# Minibinder mutations against an XRE family antidote protein

The target was a bacterial plasmid maintenance system antidote protein of the XRE family.

Target sequence: MVNIPTNRPPTSPGEMLKEEFLEPMGLTQQQLADGIGVSYQRINELINGKRGITTSTALRLAKYFNTSPDFWLNMQRANELYRVMQKEGGEIEKIQPIV

Starting binder sequence: SDDVKVTAEKLSPYIAKATVKSPVYFDPDPKAKLISDKGEVQPSRPHITRNVDKDKKLTNHFAWLYIFIIKNDKDKYTVEAQVGDKTITVKVKN

Computed backbone of the complex, before any changes:
Amino acid sequence: MVNIPTNRPPTSPGEMLKEEFLEPMGLTQQQLADGIGVSYQRINELINGKRGITTSTALRLAKYFNTSPDFWLNMQRANELYRVMQKEGGEIEKIQPIV
Amino acid sequence: SDDVKVTAEKLSPYIAKATVKSPVYFDPDPKAKLISDKGEVQPSRPHITRNVDKDKKLTNHFAWLYIFIIKNDKDKYTVEAQVGDKTITVKVKN
Repeated sequence: MVNIPTNRPPTSPGEMLKEEFLEPMGLTQQQLADGIGVSYQRINELINGKRGITTSTALRLAKYFNTSPDFWLNMQRANELYRVMQKEGGEIEKIQPIV
Repeated sequence: SDDVKVTAEKLSPYIAKATVKSPVYFDPDPKAKLISDKGEVQPSRPHITRNVDKDKKLTNHFAWLYIFIIKNDKDKYTVEAQVGDKTITVKVKN
């Protein structure tokens, strides 16, 4: 049994949306944008990893796909935590707790 | 302890989710597939949904998530997961 470093990036909401929802269901980005009432550009940027999911978009996706909102928001939070710690982890670890 | 837990449930009539949780890491990643009571098989790839520092103690240190599309809500489904050299099968709960 071998312990492996746990710093693999978590799946982003955009990756999840593309690979497990749009592609298997045969939905285009335009169809999704129309279905949840947001711009095509918002969906495209999410799918391509140019932007994170907003709370508004997460709520709309949850309604549309019948998931919980936390399904999307938890993925966004995990992915953001990973990215920030990869860039700033060393500096954050230097911070002395006040209490 | 090397306790591996596999769960599977419907998120909706059309979407099933399975999770493999383990206190230890597996390489290659566990594999999972959805099997209907009519013999249809659908594989899915693992998604890492948690970032865990090696120095932290967590009750579920590693988690692999699998998403499946359900074609017929009336069928019964199981998930078969291959985790290392073990095969674990669970019913998909409603």

All structures and effects on binding described here were computed rather than measured.

## Mutant 1: R50L

Binder loop residue Arg50 had no consistent contact with the target. With R50L, affinity was predicted to increase, and this mutant became the running best.

The binder shifted, and Leu50 settled against target Ile4, Arg77, Ala78 and Leu81. This largely nonpolar patch, already bordered by a positive charge, probably suited leucine better than arginine.

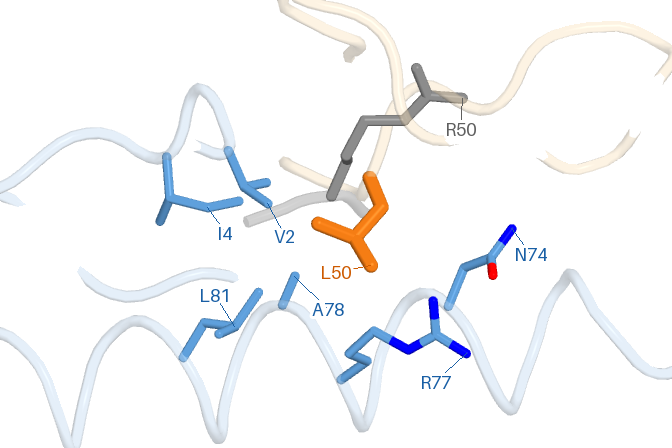
R50L near target Ile4, Arg77, Ala78 and Leu81, with the old side chain gray (overlaid on the new pose), the new one orange and target residues blue. Throughout, dashed lines are the polar contacts of just the one model drawn; the text counts only contacts that most of the models share.

## Mutant 2: L50F+F62K

Binder Leu50 occupied that patch, while Phe62 in strand 6 rested on target Asn3. In the prediction, L50F+F62K looked like a worse binder than the running best.

Phe50 met target Pro5, Pro10 and Ala78 but left the rest of the patch, and Lys62 found no stable partner. Either a poorly fitting ring at 50 or a missing one at 62 could have been responsible.

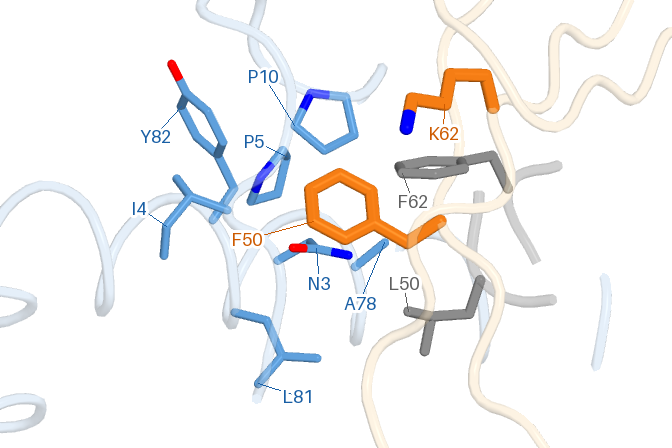
L50F+F62K beside target Asn3, Pro5, Pro10 and Ala78.

## Mutant 3: H47S

His47, in binder strand 5, hydrogen-bonded to target Thr11 and Glu20 and lay against Met16. In the H47S variant, the binder's predicted hold was far weaker.

The complex could not be modelled reliably. Serine was presumably too short to replace a ring that provided both hydrogen bonding and packing.

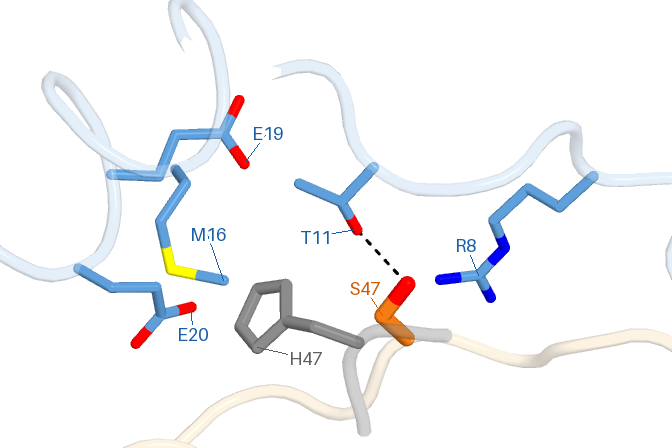
H47S with target Thr11, Met16 and Glu20.

## Mutant 4: V52F+K56G

In a binder loop, Val52 grazed target Asn74, and Lys56 formed a salt bridge with target Asp70. Engineered into the running best, V52F+K56G tightened modelled binding, and both mutations were carried forward.

Phe52 lay against target Arg77 and Leu81, while Gly56 traded the salt bridge for a backbone hydrogen bond to target Arg77. The ring probably covered surface beyond valine's reach, although this mutant alone could not apportion the gain.

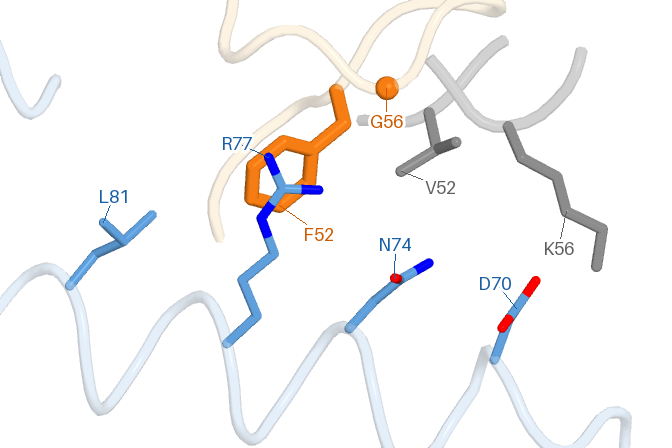
V52F+K56G near target Asp70, Asn74, Arg77 and Leu81.

## Mutant 5: L58S+I69V

Binder loop residue Leu58 touched target Ile4 and Pro5, and Ile69 in strand 6 skimmed target Glu20, Pro24 and Met25. Given L58S+I69V, computed binding dropped.

Val69 rested on target Pro24, but Ser58 made no lasting contact. Lost nonpolar packing near the target's N-terminus was a plausible cause, though neither mutation was tested alone.

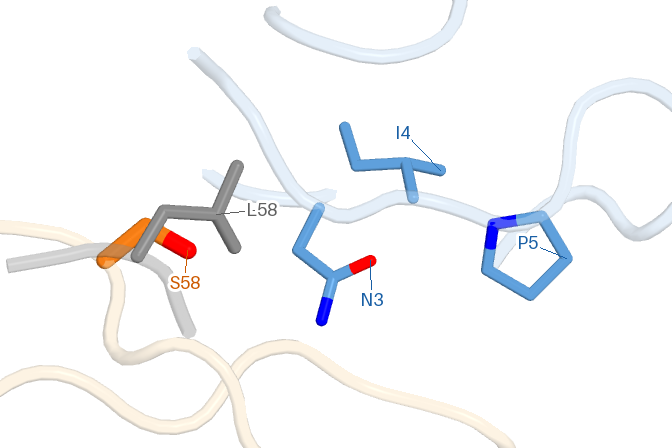
L58S beside target Asn3, Ile4 and Pro5.

## Mutant 6: K17L

Lys17, in binder strand 2, only brushed target Phe71. K17L was predicted to disfavor binding.

Leu17 did pack against that ring, but binder Ile48 lost target Pro9 and Pro10, and binder Leu50 lost target Pro5. These losses may have outweighed the local gain.

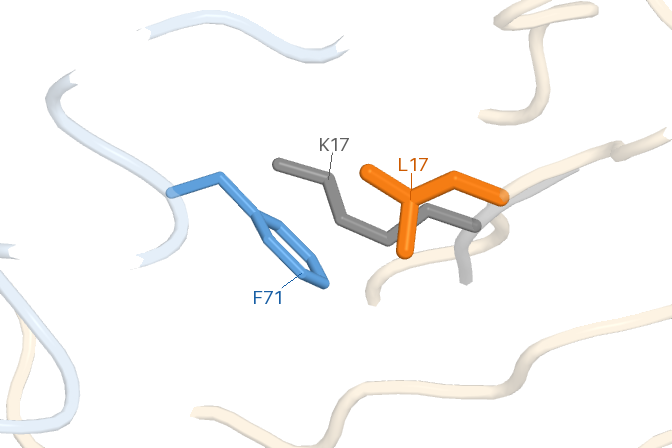
K17L next to target Phe71.

## Mutant 7: I48P+F52Y

Ile48, in binder strand 5, lay along target Arg8, Pro9 and Pro10 and paired backbones with Thr11. Binder Phe52 covered target Arg77 and Leu81. With I48P+F52Y, affinity was expected to decrease.

Pro48 kept the backbone bond and target Arg8 but lost the target prolines, while Tyr52 scarcely reached target Arg77. Reduced packing at either site could explain the decline.

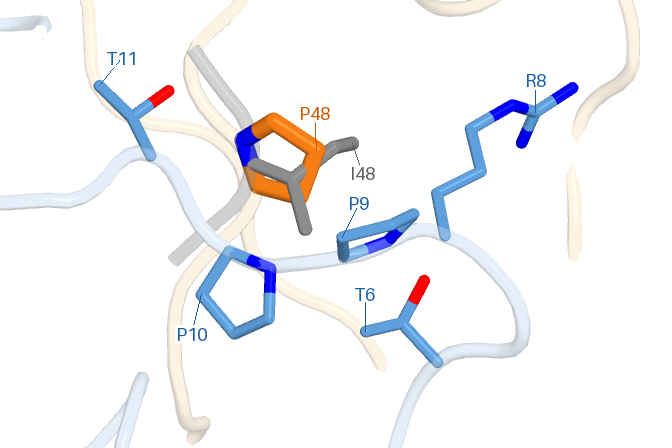
I48P along target Arg8, Pro9, Pro10 and Thr11.

## Mutant 8: F52Y+I67K

Binder Phe52 sat on target Arg77 and Leu81, and Ile67 in strand 6 nestled among target Met16, Glu20 and Phe71. As modelled, F52Y+I67K looked like a far worse binder than the running best.

Tyr52 again made only glancing contact. Lys67 touched target Glu20 and Phe21 and hydrogen-bonded to the Glu20 backbone, but left Met16 and Phe71. A charge probably suited this partly hydrophobic site poorly, though the tyrosine may have shared the blame.

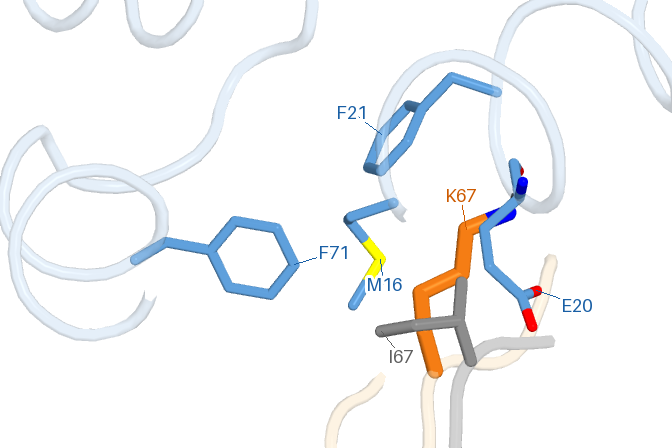
I67K among target Met16, Glu20, Phe21 and Phe71.

## Mutant 9: K17F+F62W

Binder Lys17 grazed target Phe71, and binder Phe62 now rested on target Pro5 and Thr6. In the K17F+F62W variant, the computed hold on the target was weaker.

Phe17 found no steady partner, and Trp62 lay against target Asn3, Ile4 and Pro5. Binder Ile48 lost target Pro9 and Pro10, suggesting that added bulk disturbed the target's N-terminal loop.

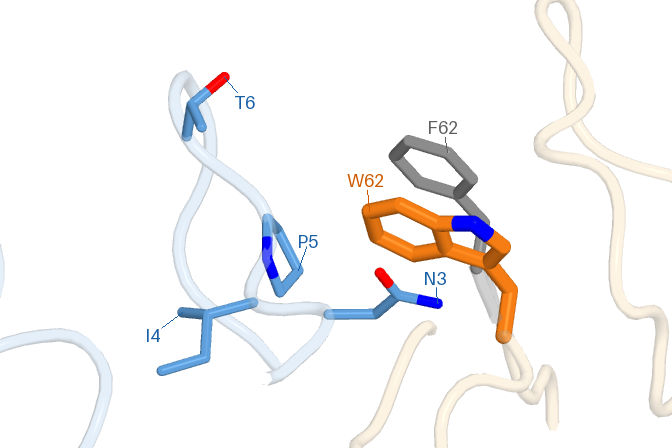
F62W beside target Asn3, Ile4, Pro5 and Thr6.

## Mutant 10: I67S

Binder Ile67 spanned target Met16, Glu20 and Phe71. Introduced into the running best, I67S greatly loosened predicted binding.

Ser67 retained only a faint contact with target Glu20. A small polar side chain probably left the hydrophobic surface of these target helices unfilled.

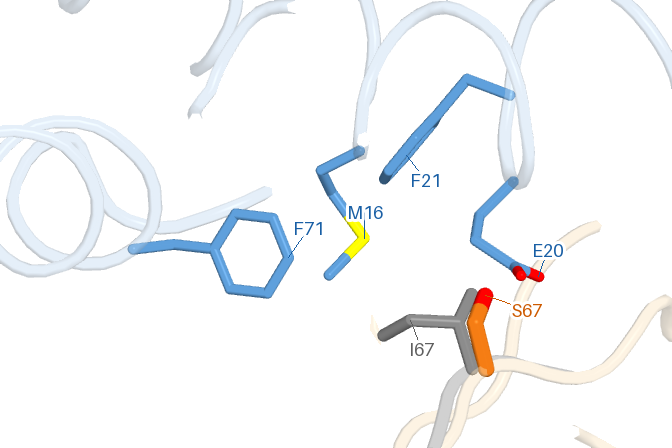
I67S with target Met16, Glu20 and Phe71.

## Mutant 11: F52V

F52V restored the binder's starting valine where Phe52 had covered target Arg77 and Leu81. Given this mutation, modelled binding dropped sharply.

Val52 merely skimmed target Asn74 and Arg77. Because binder Gly56 remained, this comparison isolated the importance of the phenylalanine, most likely its reach across the target helix.

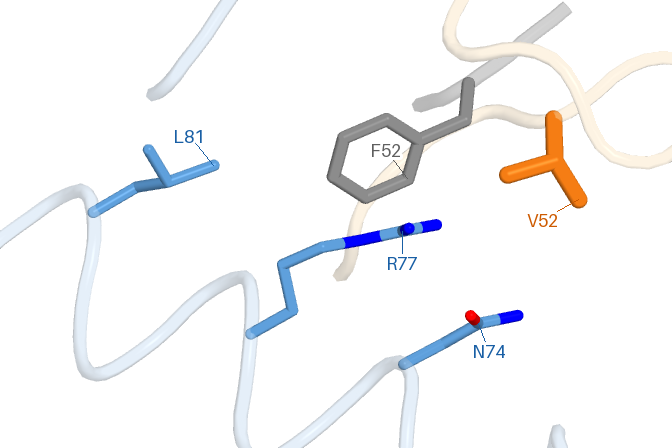
F52V near target Asn74, Arg77 and Leu81.

## Mutant 12: I15W+S44A

Ile15, in binder strand 2, touched target Phe21, and binder loop residue Ser44 brushed target Glu20. I15W+S44A had a roughly neutral influence on predicted binding and was not kept.

Trp15 reached target Phe21, Met25 and Phe65 and hydrogen-bonded to the Phe65 backbone, while Ala44 had no regular partner. The contacts did not explain why this broader footprint brought no gain.

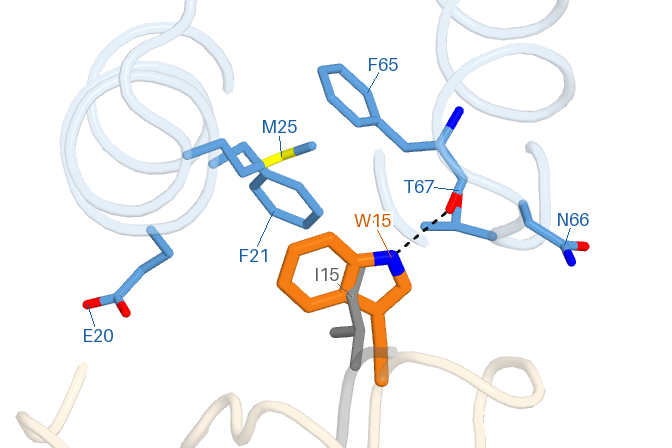
I15W among target Phe21, Met25 and Phe65.

## Mutant 13: Y25H+I67G

Binder loop residue Tyr25 leaned on target Asn7, and binder Ile67 on target Met16, Glu20 and Phe71. With Y25H+I67G, affinity was predicted to decrease.

His25 hardly reached target Asn7, and Gly67 only grazed target Glu20. Lost packing at 67 was again a likely cause, though the contacts left unclear why the penalty was milder than for I67S.

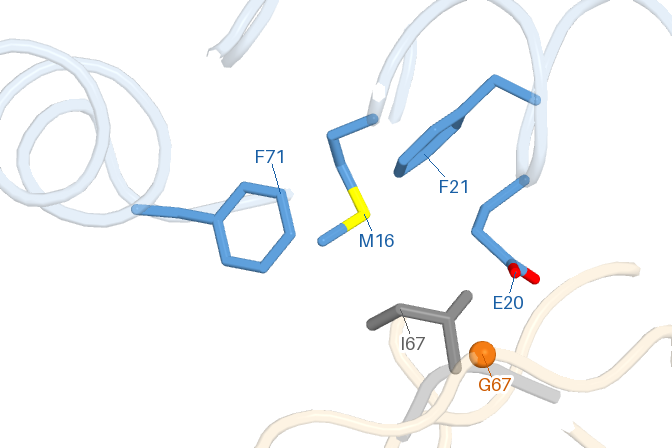
I67G with target Met16, Glu20 and Phe71.

## Mutant 14: I48V+W64L

Binder Ile48 ran along target Arg8 through Thr11, whereas Trp64 in strand 6 had no persistent target contact. In the computation, I48V+W64L looked like a worse binder than the running best.

Val48 kept the same partners, and Leu64 brushed target Arg8, so local contacts offered little explanation. Binder Leu50 and Leu58 both lost target Pro5, hinting at an indirect effect.

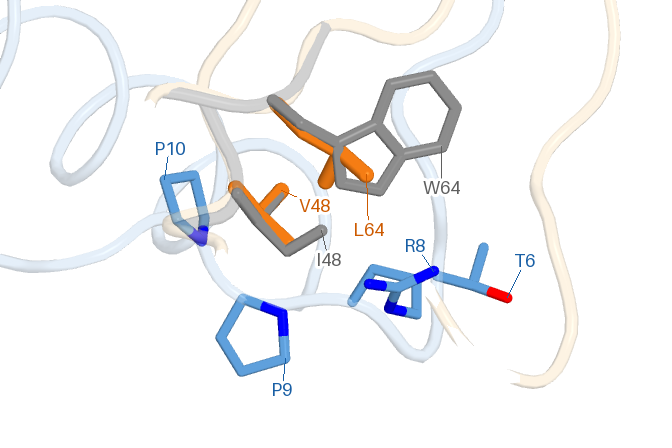
I48V+W64L beside target Arg8, Pro9 and Pro10.

## Mutant 15: H47S+I67D

Binder His47 hydrogen-bonded to target Thr11 and Glu20, and binder Ile67 contacted target Met16, Glu20 and Phe71. In the H47S+I67D variant, the predicted hold was far weaker.

No trustworthy arrangement emerged, as with H47S alone. Placing aspartate near target Glu20 may have added repulsion, but its share could not be judged.

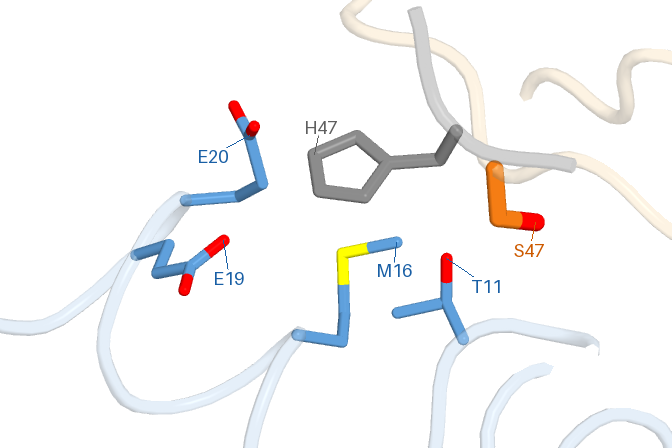
H47S near target Thr11, Met16, Glu19 and Glu20.

## Mutant 16: S12P+K17L

Binder loop residue Ser12 rested against target Asn66, and binder Lys17 lightly touched target Phe71. Engineered into the running best, S12P+K17L tightened computed binding, and both mutations were kept.

Pro12 made a backbone hydrogen bond to target Asn66, and Leu17 packed against target Phe71. Since K17L alone had been unfavorable, proline appeared to make the difference, perhaps by stiffening the loop. Whether it needed the leucine was not tested.

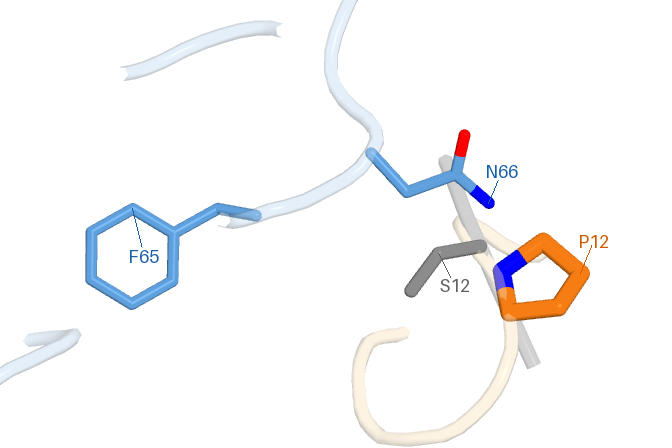
S12P beside target Phe65 and Asn66.

## The combined design: S12P+K17L+R50L+V52F+K56G

Mutant 16 was the overall best, with a confidently modelled interface and far better predicted binding than the start.

Final binder sequence: SDDVKVTAEKLPPYIALATVKSPVYFDPDPKAKLISDKGEVQPSRPHITLNFDKDGKLTNHFAWLYIFIIKNDKDKYTVEAQVGDKTITVKVKN

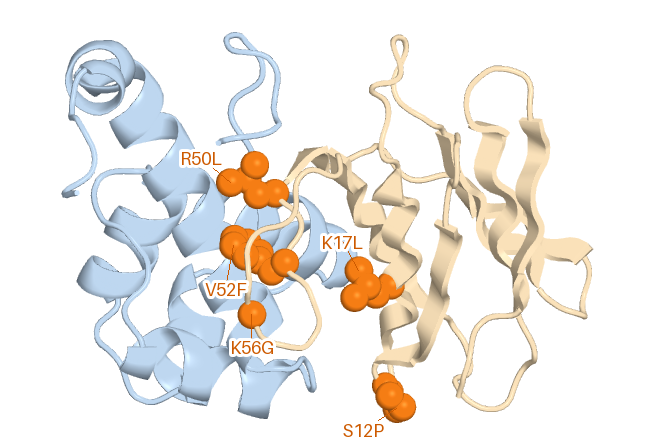
The final complex, with the target pale blue, the binder pale orange and side chains that differ from the start as orange spheres.

## What this target wanted from a binder

The predictions favored an interface carried by binder His47, Ile67 and Phe52. Position 47 called for a ring able to hydrogen-bond to target Thr11 and Glu20. Position 67 suited a branched hydrophobic side chain against target Met16 and Phe71, and position 52 a nonpolar aromatic ring over target Arg77 and Leu81.

Around these, the predictions favored binder Leu50 on the target's Ile4, Ala78 and Leu81 patch, and binder Pro12 together with Leu17. They also supported keeping binder Ile48, Leu58 and Phe62 along the target's N-terminal loop, although that evidence came only from paired mutations.

The clearest things to avoid in the binder were serine at 47, valine at 52, and small or charged residues at 67. Extra hydrophobic contact at 15 or 17 did not guarantee better predicted binding.